Side-chain changes in a minibinder against a Campylobacterales peptidase

Target peptidase, possibly a single domain of it: MKNLSLEYIDIFDDNKTKNLTFSKHLINQKFNENSLFVTIVNGKSMQAVINHKALIVSDLSNKTLEDNGIYLLYYENEMWVKQYDLKNKNFISINPDFSHLVYKENDIKLVAKVLITFTNL

Starting binder, 77 residues: MIKFGPDSKEFWIMVEEGFDDIDIFIENGFPAEASNILRALIRMVEANKVDDEELKKRLEYYKKKLAELIEEAKKNQ

Predicted structure:
């Protein structure tokens, strides 16, 4: 089985172009391999599930909201990674220090579903 | 199921949403993230062998614009 190889801009290393290579088998949900992109997380709102400076791989073709799904989204001039709460139809932070930052699904611009994260230890 | 390719409405909706995301990210100071989305759009166009001159011109426009914005961001570090 072939690996995926995705270029991205490393905002924490002088905006250099980097490459993330990993096995497709690590993603355990359906995805379109041609619409994947990498983002570096700048923030702590999803710690300790997704850490500051972690890489996330998102599927641009997947804008379907599922309970407990994790999404890249845009709200009031900021980009966020949040978890969807289907019961309340809002986006929440996993980190309790950010639990006050709750956004209604109709107030955000949904970008993509997050599929997998990579954290350098 | 998402139909995938230049003969489907879903493909073109995704392309337009991708450009919209890129525009929003550029406008609000996220050129690195916009560039990463553009890479996905280019890959989709190449993988589906899309032969659409206007789309190719749009992709080249964003590629040049984002290269300039990324280079400018390096100078401000």
């Amino acid at each position: 089985m072939k690996n995926l190889s995705l270029e991205y801009i490393d905002i924490f290393d002088d905006n250099k172009t980097k490459n993330l290579t990993f096995s497709k088998h690590l993603i355990n949900q359906k995805f379109n391999e041609n619409s994947l992109f990498v983002t570096i997380v700048n923030g702590k709102s999803m710690q300790a599930v997704i850490n500051h400076k972690a890489l996330i791989v998102s599927d641009l073709s997947n804008k379907t909201l599922e309970d407990n799904g994790i999404y890249l989204l845009y709200y009031e001039n900021e980009m966020w990674v949040k978890q969807y709460d289907l019961k309340n139809k809002n986006f929440i932070s996993i980190n309790p220090d950010f639990s006050h930052l709750v956004y209604k699904e109709n107030d955000i611009k949904l970008v993509a579903k997050v599929l997998i994260t990579f954290t350098n230890l | 199921m998402i139909k995938f390719g230049p003969d489907s409405k879903e493909f073109w909706i995704m392309v337009e949403e991708g450009f919209d995301d890129i525009d929003i990210f550029i406008e609000n100071g996220f050129p690195a993230e916009a560039s990463n989305i553009l890479r996905a759009l280019i890959r989709m166009v190449e993988a589906n062998k899309v032969d659409d001159e206007e789309l190719k011109k749009r992709l080249e426009y964003y590629k040049k614009k984002l290269a300039e914005l990324i280079e400018e961001a390096k100078k401000n570090q």

The site on the target consisted of strand residues, including Glu7 to Ile9, Leu36 to Thr39, Tyr74, Met79, Lys109 and Val111, and loop residues such as Asn34, Ser35, Leu60 and Lys63. The binder's first helix faced Tyr74 and Lys109, its second lay along Ile9 and the stretch from Asn34 to Val38, and the end of its third reached Asp14 and Asn15. All structures and binding outcomes here were computed from modelled interfaces, not measured. Each step altered the binder and was compared with the working design, the best up to that point.

Step 1. Leucine went in place of Pro6, a binder loop residue with no lasting target contact. The change was predicted to be neutral and was not kept. Leucine found no partner either, probably because this position lay away from the interface.

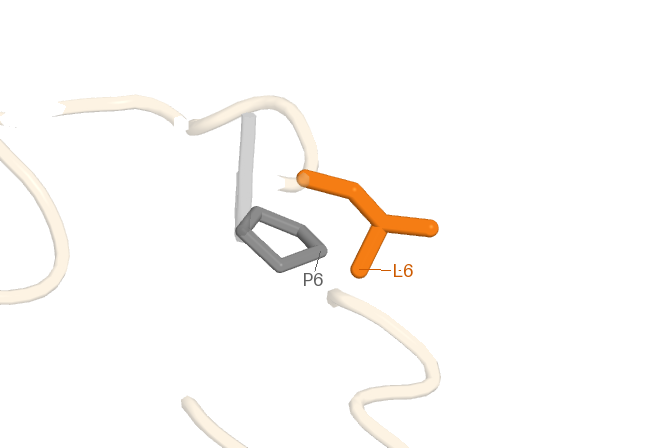
Leucine in place of Pro6, with no target residue near enough to draw; close-ups show old side chains in gray, new ones in orange and target residues in blue. Here and below, any dashes link polar atoms that lie close in one sampled model; some don't hold up in repeat predictions, and the text doesn't count them.

Step 2. Aspartate went in place of Glu17 in the first helix, and isoleucine in place of Ala40 in the second. Glu17 had grazed the target's Lys63, while Ala40 had rested on the target's Ser35. By the model, the binder was far less likely to bind, and both changes were dropped. No reliable pose emerged. A branched side chain may not have fitted where alanine's methyl group sat, though the two changes could not be separated.

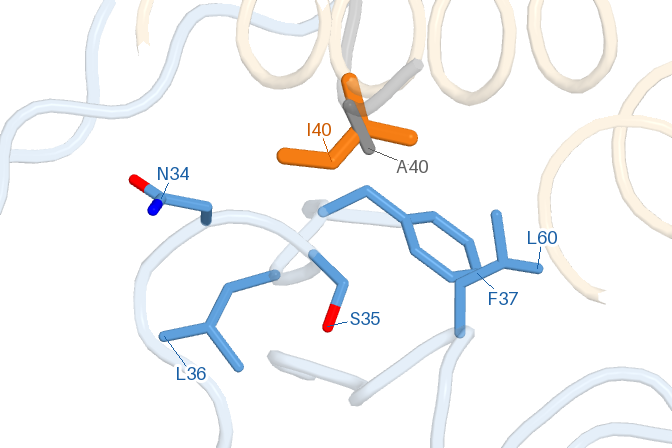
Isoleucine in place of Ala40, beside target residues Asn34 to Phe37 and Leu60.

Step 3. The second helix received valine in place of Ser35 and leucine in place of Ile37. The binder's Ser35 had only brushed the target's Ile9, and Ile37 had packed against the target's Phe37 and Leu60. The pair was predicted to be deleterious and was set aside. Valine packed against Ile9, but leucine held only Leu60, and the binder's Asn36 and Arg43 lost packing on the target's Val38 and Asn34. Isoleucine's shape may have been better suited to reaching Phe37.

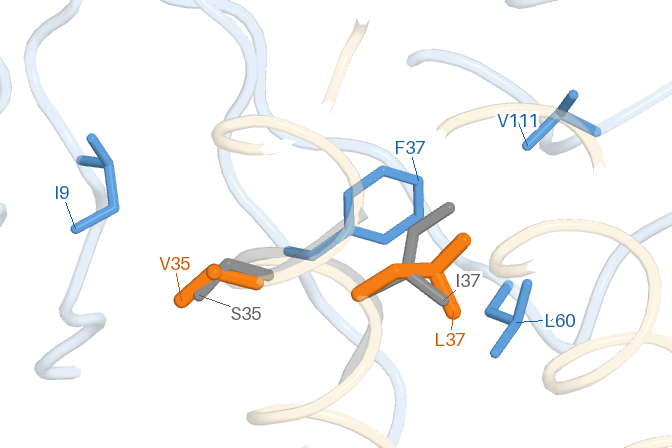
Valine in place of Ser35 and leucine in place of Ile37, with the target's Ile9, Phe37, Leu60 and Val111.

Step 4. Leucine went in place of Phe30, a loop residue lying against the target's Met79, and isoleucine in place of the binder's Ser35, at the edge of the target's Ile9. This variant was less likely to bind, by the model, and was discarded. Isoleucine packed on Ile9, whereas leucine made no steady contact. Aromatic rings pair well with methionine, so losing the ring was a plausible cost.

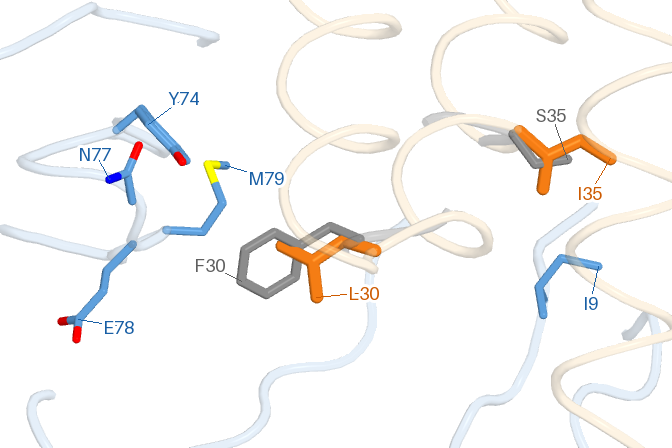
Leucine in place of Phe30 and isoleucine in place of Ser35, with the target's Ile9, Tyr74 and Met79.

Step 5. Arginine went in place of Ala32, which sat early in the second helix against the target's Ile9. The change was predicted to be severely harmful and was not kept. The model could no longer place the binder with confidence. A long, charged side chain probably could not settle where a methyl group had met a hydrophobic surface.

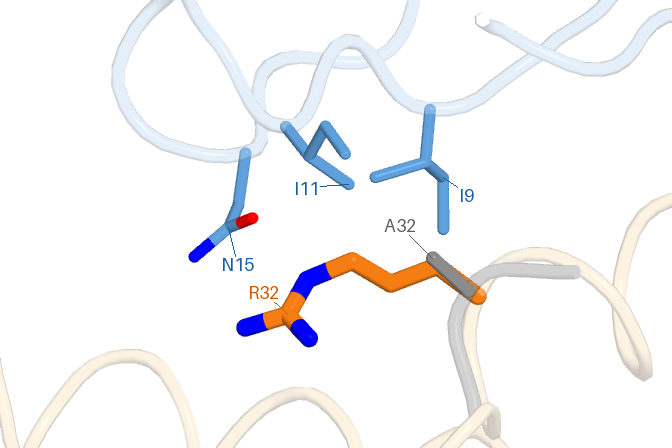
Arginine in place of Ala32, near the target's Ile9, Ile11 and Asn15.

Step 6. Tyrosine in place of Asp20, a first-helix residue that skimmed the target's Lys109, was combined with isoleucine in place of Ala40, which lay on the target's Ser35. Binding became much less likely, by the model, so the starting binder remained the working design. Again there was no dependable pose. The isoleucine shared with step 2 was the likelier cause, although it was never tested alone.

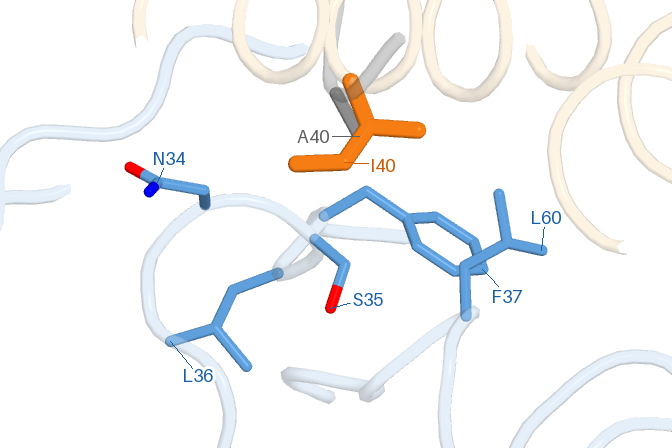
Isoleucine in place of Ala40, with the target's Asn34, Ser35, Leu36, Phe37 and Leu60.

Step 7. The first helix received threonine in place of Asp21 and leucine in place of Ile24. Asp21 had formed salt bridges with the target's Lys63 and Lys109 and packed on Val111, while Ile24 had lain against Tyr74 and Lys109. The pair was predicted to be beneficial and entered the working design. Threonine kept Val111 and leucine kept Tyr74, but their lysine contacts disappeared, as did packing between the binder's Asn28 and the target's Asn77. These losses did not explain the gain. Exposed salt bridges often contribute little, and leucine favors helices more than isoleucine does, but neither change could be credited alone.

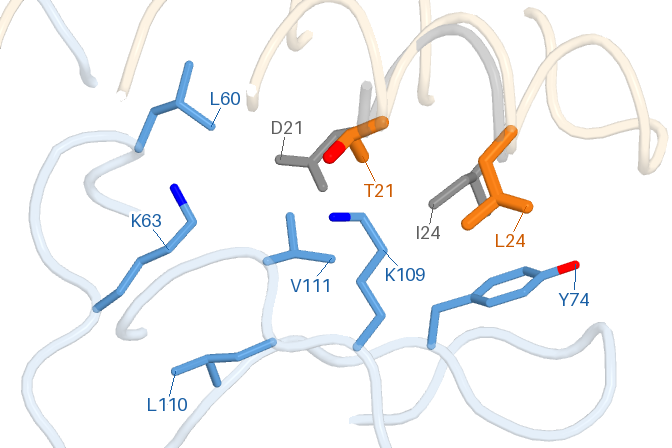
Threonine in place of Asp21 and leucine in place of Ile24, with the target's Lys63, Tyr74, Lys109 and Val111.

Step 8. Valine went in place of Phe30, whose ring now lay on the target's Tyr74 and Met79. This change was predicted to be strongly deleterious and was dropped. Valine hardly reached Tyr74, and the binder's Asn28 lost its hydrogen bond to that tyrosine. New contacts from the binder's Arg43 and Ile70 to the target's Asn34 and Asn15 did not compensate. As in step 4, a smaller aliphatic side chain seemed unable to cover the patch.

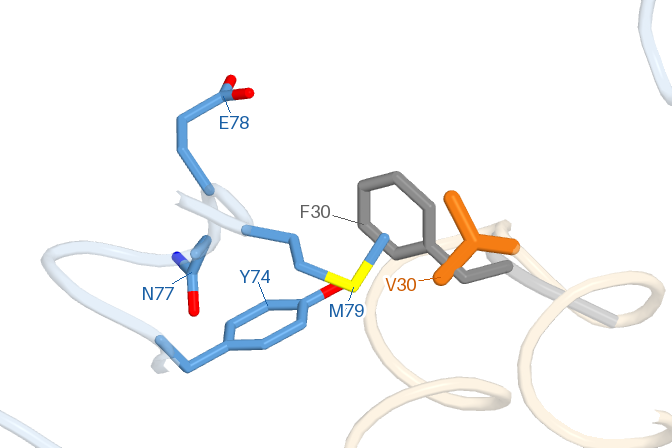
Valine in place of Phe30, facing the target's Tyr74, Asn77, Glu78 and Met79.

Step 9. The second helix received methionine in place of Ser35, which grazed the target's Ile9, and valine in place of Arg43, which packed on the target's Asn34 and hydrogen-bonded to the backbone of Leu36. The model made this variant less likely to bind, and it was not kept. Methionine packed on Ile9 and valine still met Asn34, but valine's side chain could not supply the hydrogen bond. That loss may have mattered. Equally, every hydrophobic replacement for the binder's Ser35 had reached Ile9 without a predicted gain, always alongside another change.

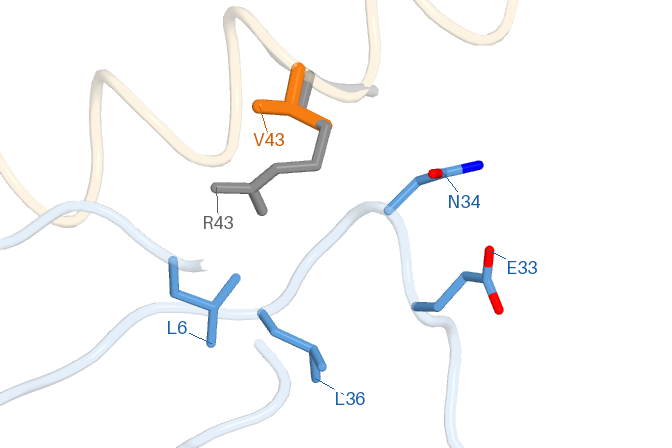
Valine in place of Arg43, near the target's Leu6, Glu33, Asn34 and Leu36.

Step 10. Tyrosine went in place of Met1, at the binder's amino terminus, which had faintly touched the target's Lys30. The change was predicted to be harmless but no improvement, and methionine stayed. Tyrosine made no lasting contact, suggesting that the terminus contributed little.

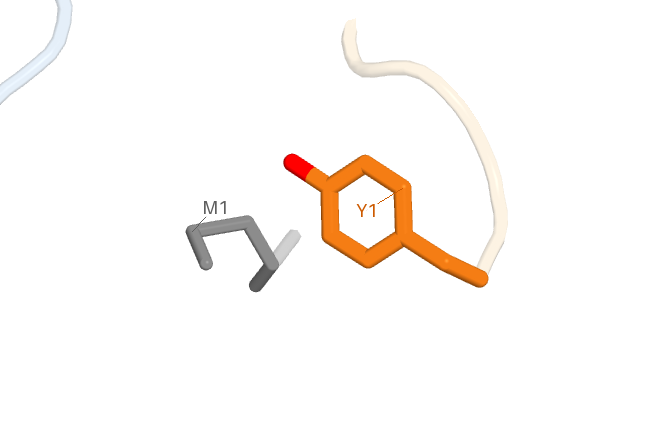
Tyrosine in place of Met1, with the old binder overlaid on the new pose and no target residue near enough to draw.

Step 11. Valine went in place of Leu24, which packed on the target's Tyr74, and serine in place of Ile70, a third-helix residue just reaching the target's Ile9 and Asn15. Together they were predicted to be harmful and were dropped. Valine packed on Tyr74 and Lys109, and the binder's Asp20 gained a salt bridge to Lys109. However, serine made no steady contact, and the binder's Lys74 came off Asn15. The third helix may have loosened, or valine may have suited the first helix poorly.

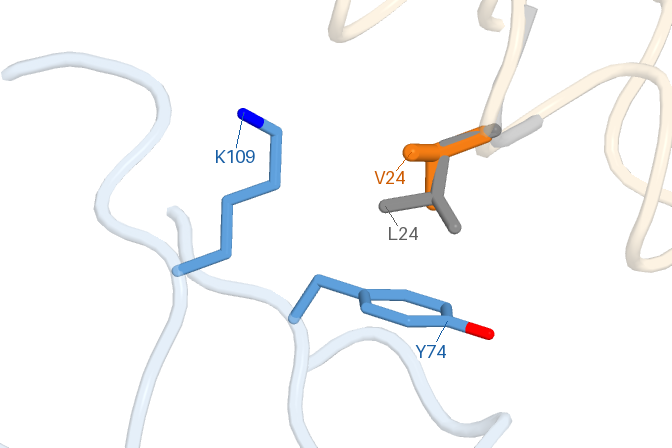
Valine in place of Leu24, beside the target's Tyr74 and Lys109.

Step 12. Glutamate went in place of Ala40, the second-helix residue resting on the target's Ser35. By the model, the result was far less likely to bind, and alanine stayed. No trustworthy pose was found. Since charged glutamate and hydrophobic isoleucine had both accompanied this result, lack of room was the simplest explanation.

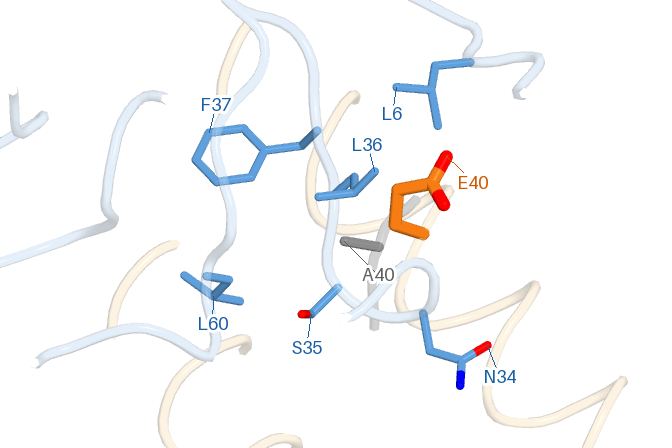
Glutamate in place of Ala40, with the target's Leu6, Asn34 to Phe37 and Leu60.

Step 13. Serine went in place of Asn36 in the second helix. The asparagine had packed on the target's Tyr8 and hydrogen-bonded to the backbone at Ile9 and Val38. The change was predicted to be helpful and joined the working design. Serine kept the bond to Val38 and packed on Phe37, giving up Tyr8 and Ile9. The binder's Glu33 also gained the target's Thr39, and its Gln77 packed and hydrogen-bonded at the target's Asp14. The shorter side chain probably let the helix settle against the strand while still satisfying its backbone.

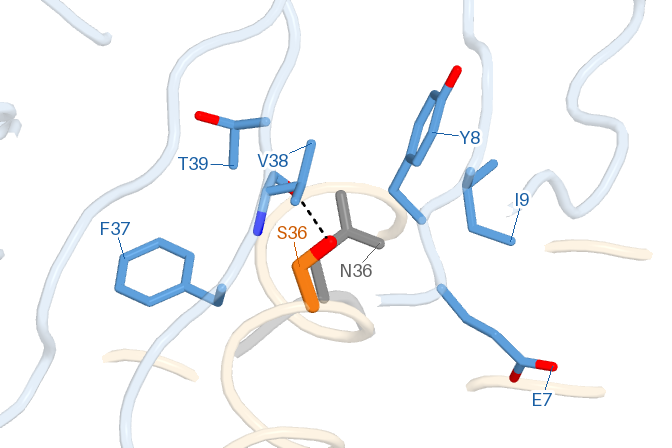
Serine in place of Asn36, between the target's Glu7 to Ile9 and Phe37 to Thr39.

Step 14. Asparagine went in place of Ile2, a loop residue without steady target contact, and valine in place of Met14, which now lay against the target's Ser61 from the first helix. The binder became more likely to bind, by the model, and both changes were carried forward. Asparagine remained out of contact, while valine packed on Leu60 and Ser61, and the binder's Phe4 gained the target's Asn32. Compact valine may have fitted this target loop better, though its effect was not isolated.

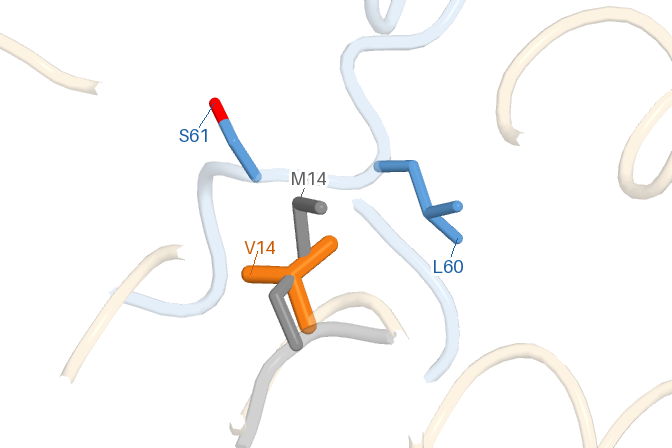
Valine in place of Met14, against the target's Leu60 and Ser61.

Step 15. Tyrosine went in place of Leu24, now packed on the target's Tyr74 and Lys109, and tryptophan in place of Ser36, which met Phe37 and the Val38 backbone. The combination was predicted to be highly deleterious and was discarded. Tyrosine held only Tyr74. Tryptophan spread over the target's Tyr8, Ile9, Ile11, Thr39, Ile40 and Met79 and bonded to the Ile9 backbone instead of Val38. Meanwhile the binder's Asn28, Phe30 and Glu33 lost packing on Tyr74, Met79 and Thr39, respectively. The added bulk seemed to create contacts by displacing more useful ones.

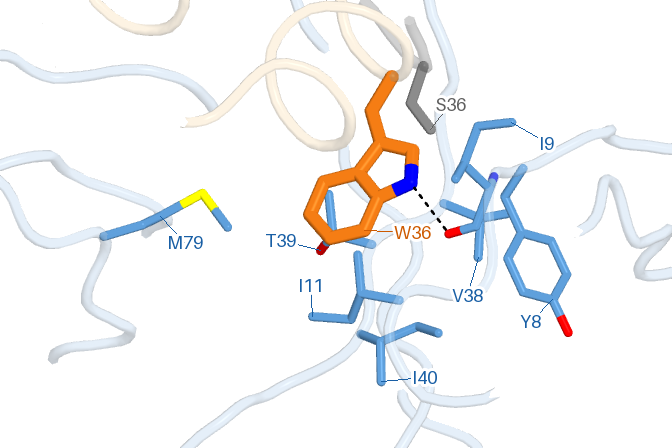
Tryptophan in place of Ser36, among the target's Tyr8, Ile9, Ile11, Val38 to Ile40 and Met79.

Step 16. Aspartate went in place of Thr21, which now packed on and hydrogen-bonded to the target's Lys109, and threonine in place of Phe30, which covered the target's Tyr74, Asn77 and Met79. The model rated this variant much less likely to bind, and it was dropped. Aspartate regained a salt bridge to Lys109, but threonine made no steady contact, and the binder's Leu24, Ile70 and Lys74 lost packing. Given steps 4 and 8, the missing ring was probably the main cost.

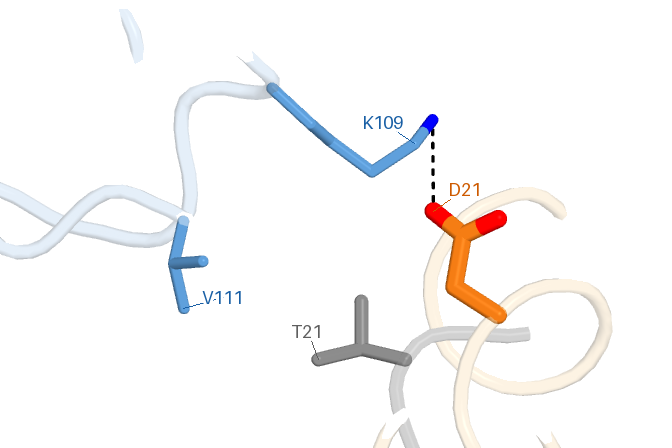
Aspartate in place of Thr21, near the target's Lys109 and Val111.

Step 17. Valine went in place of Leu41, which packed on the target's Leu60 from the second helix, and arginine in place of Lys57, a third-helix residue with no lasting target contact. The pair was predicted to be neutral and was not adopted. Valine only grazed Leu60, arginine found no partner, and the binder's Thr21 and Leu24 stopped packing on the target's Lys109. These contacts appeared to tolerate some loosening.

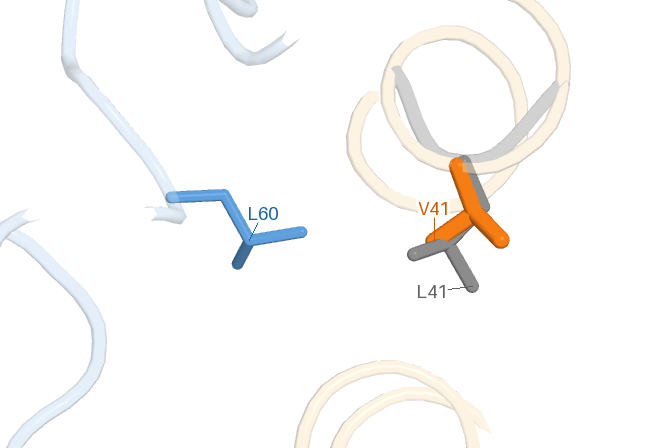
Valine in place of Leu41, next to the target's Leu60.

The best design was the one from step 14, carrying Asn2, Val14, Thr21, Leu24 and Ser36. By the model, it was far more likely to bind than the starting binder, and its interface was predicted with confidence.

Final binder: MNKFGPDSKEFWIVVEEGFDTIDLFIENGFPAEASSILRALIRMVEANKVDDEELKKRLEYYKKKLAELIEEAKKNQ

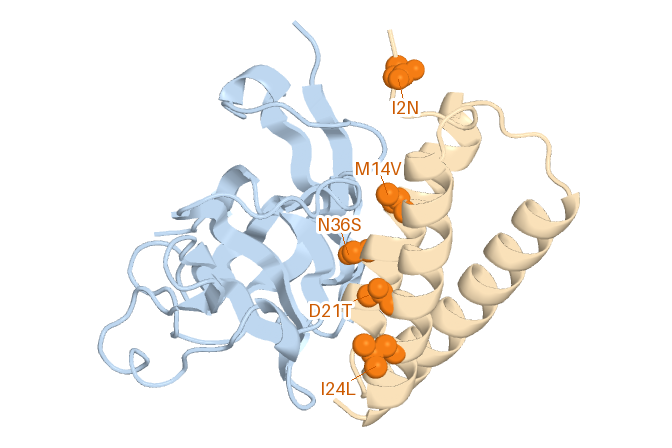
The final complex, with the target in pale blue, the binder in pale orange and side chains that differ from the start as orange spheres.

Against this target, the predictions favored a close-fitting second helix with small side chains at its tightest points: alanine at binder position 32 against the target's Ile9, serine at 36 bonded to the Val38 backbone, and alanine at 40 against the target's Ser35. They also favored phenylalanine at binder position 30, covering the target's Tyr74 and Met79 together with the binder's Phe25 and Asn28.

On evidence from paired changes only, they favored keeping the binder's Ile37 on the target's Phe37 and Leu60, Arg43 on the Leu36 backbone and Ile70 near Ile9. The same caution applied to valine at 14 by the target's Leu60, and to threonine at 21 and leucine at 24 by Lys109 and Tyr74.

The predictions argued against bulk at binder positions 32 and 40, and probably 36, and against removing the ring at 30. Salt bridges to the target's Lys109 and extra hydrophobic contact from position 35 brought no predicted gain in the combinations tried, while the changes at 1, 6, 41 and 57 made little difference.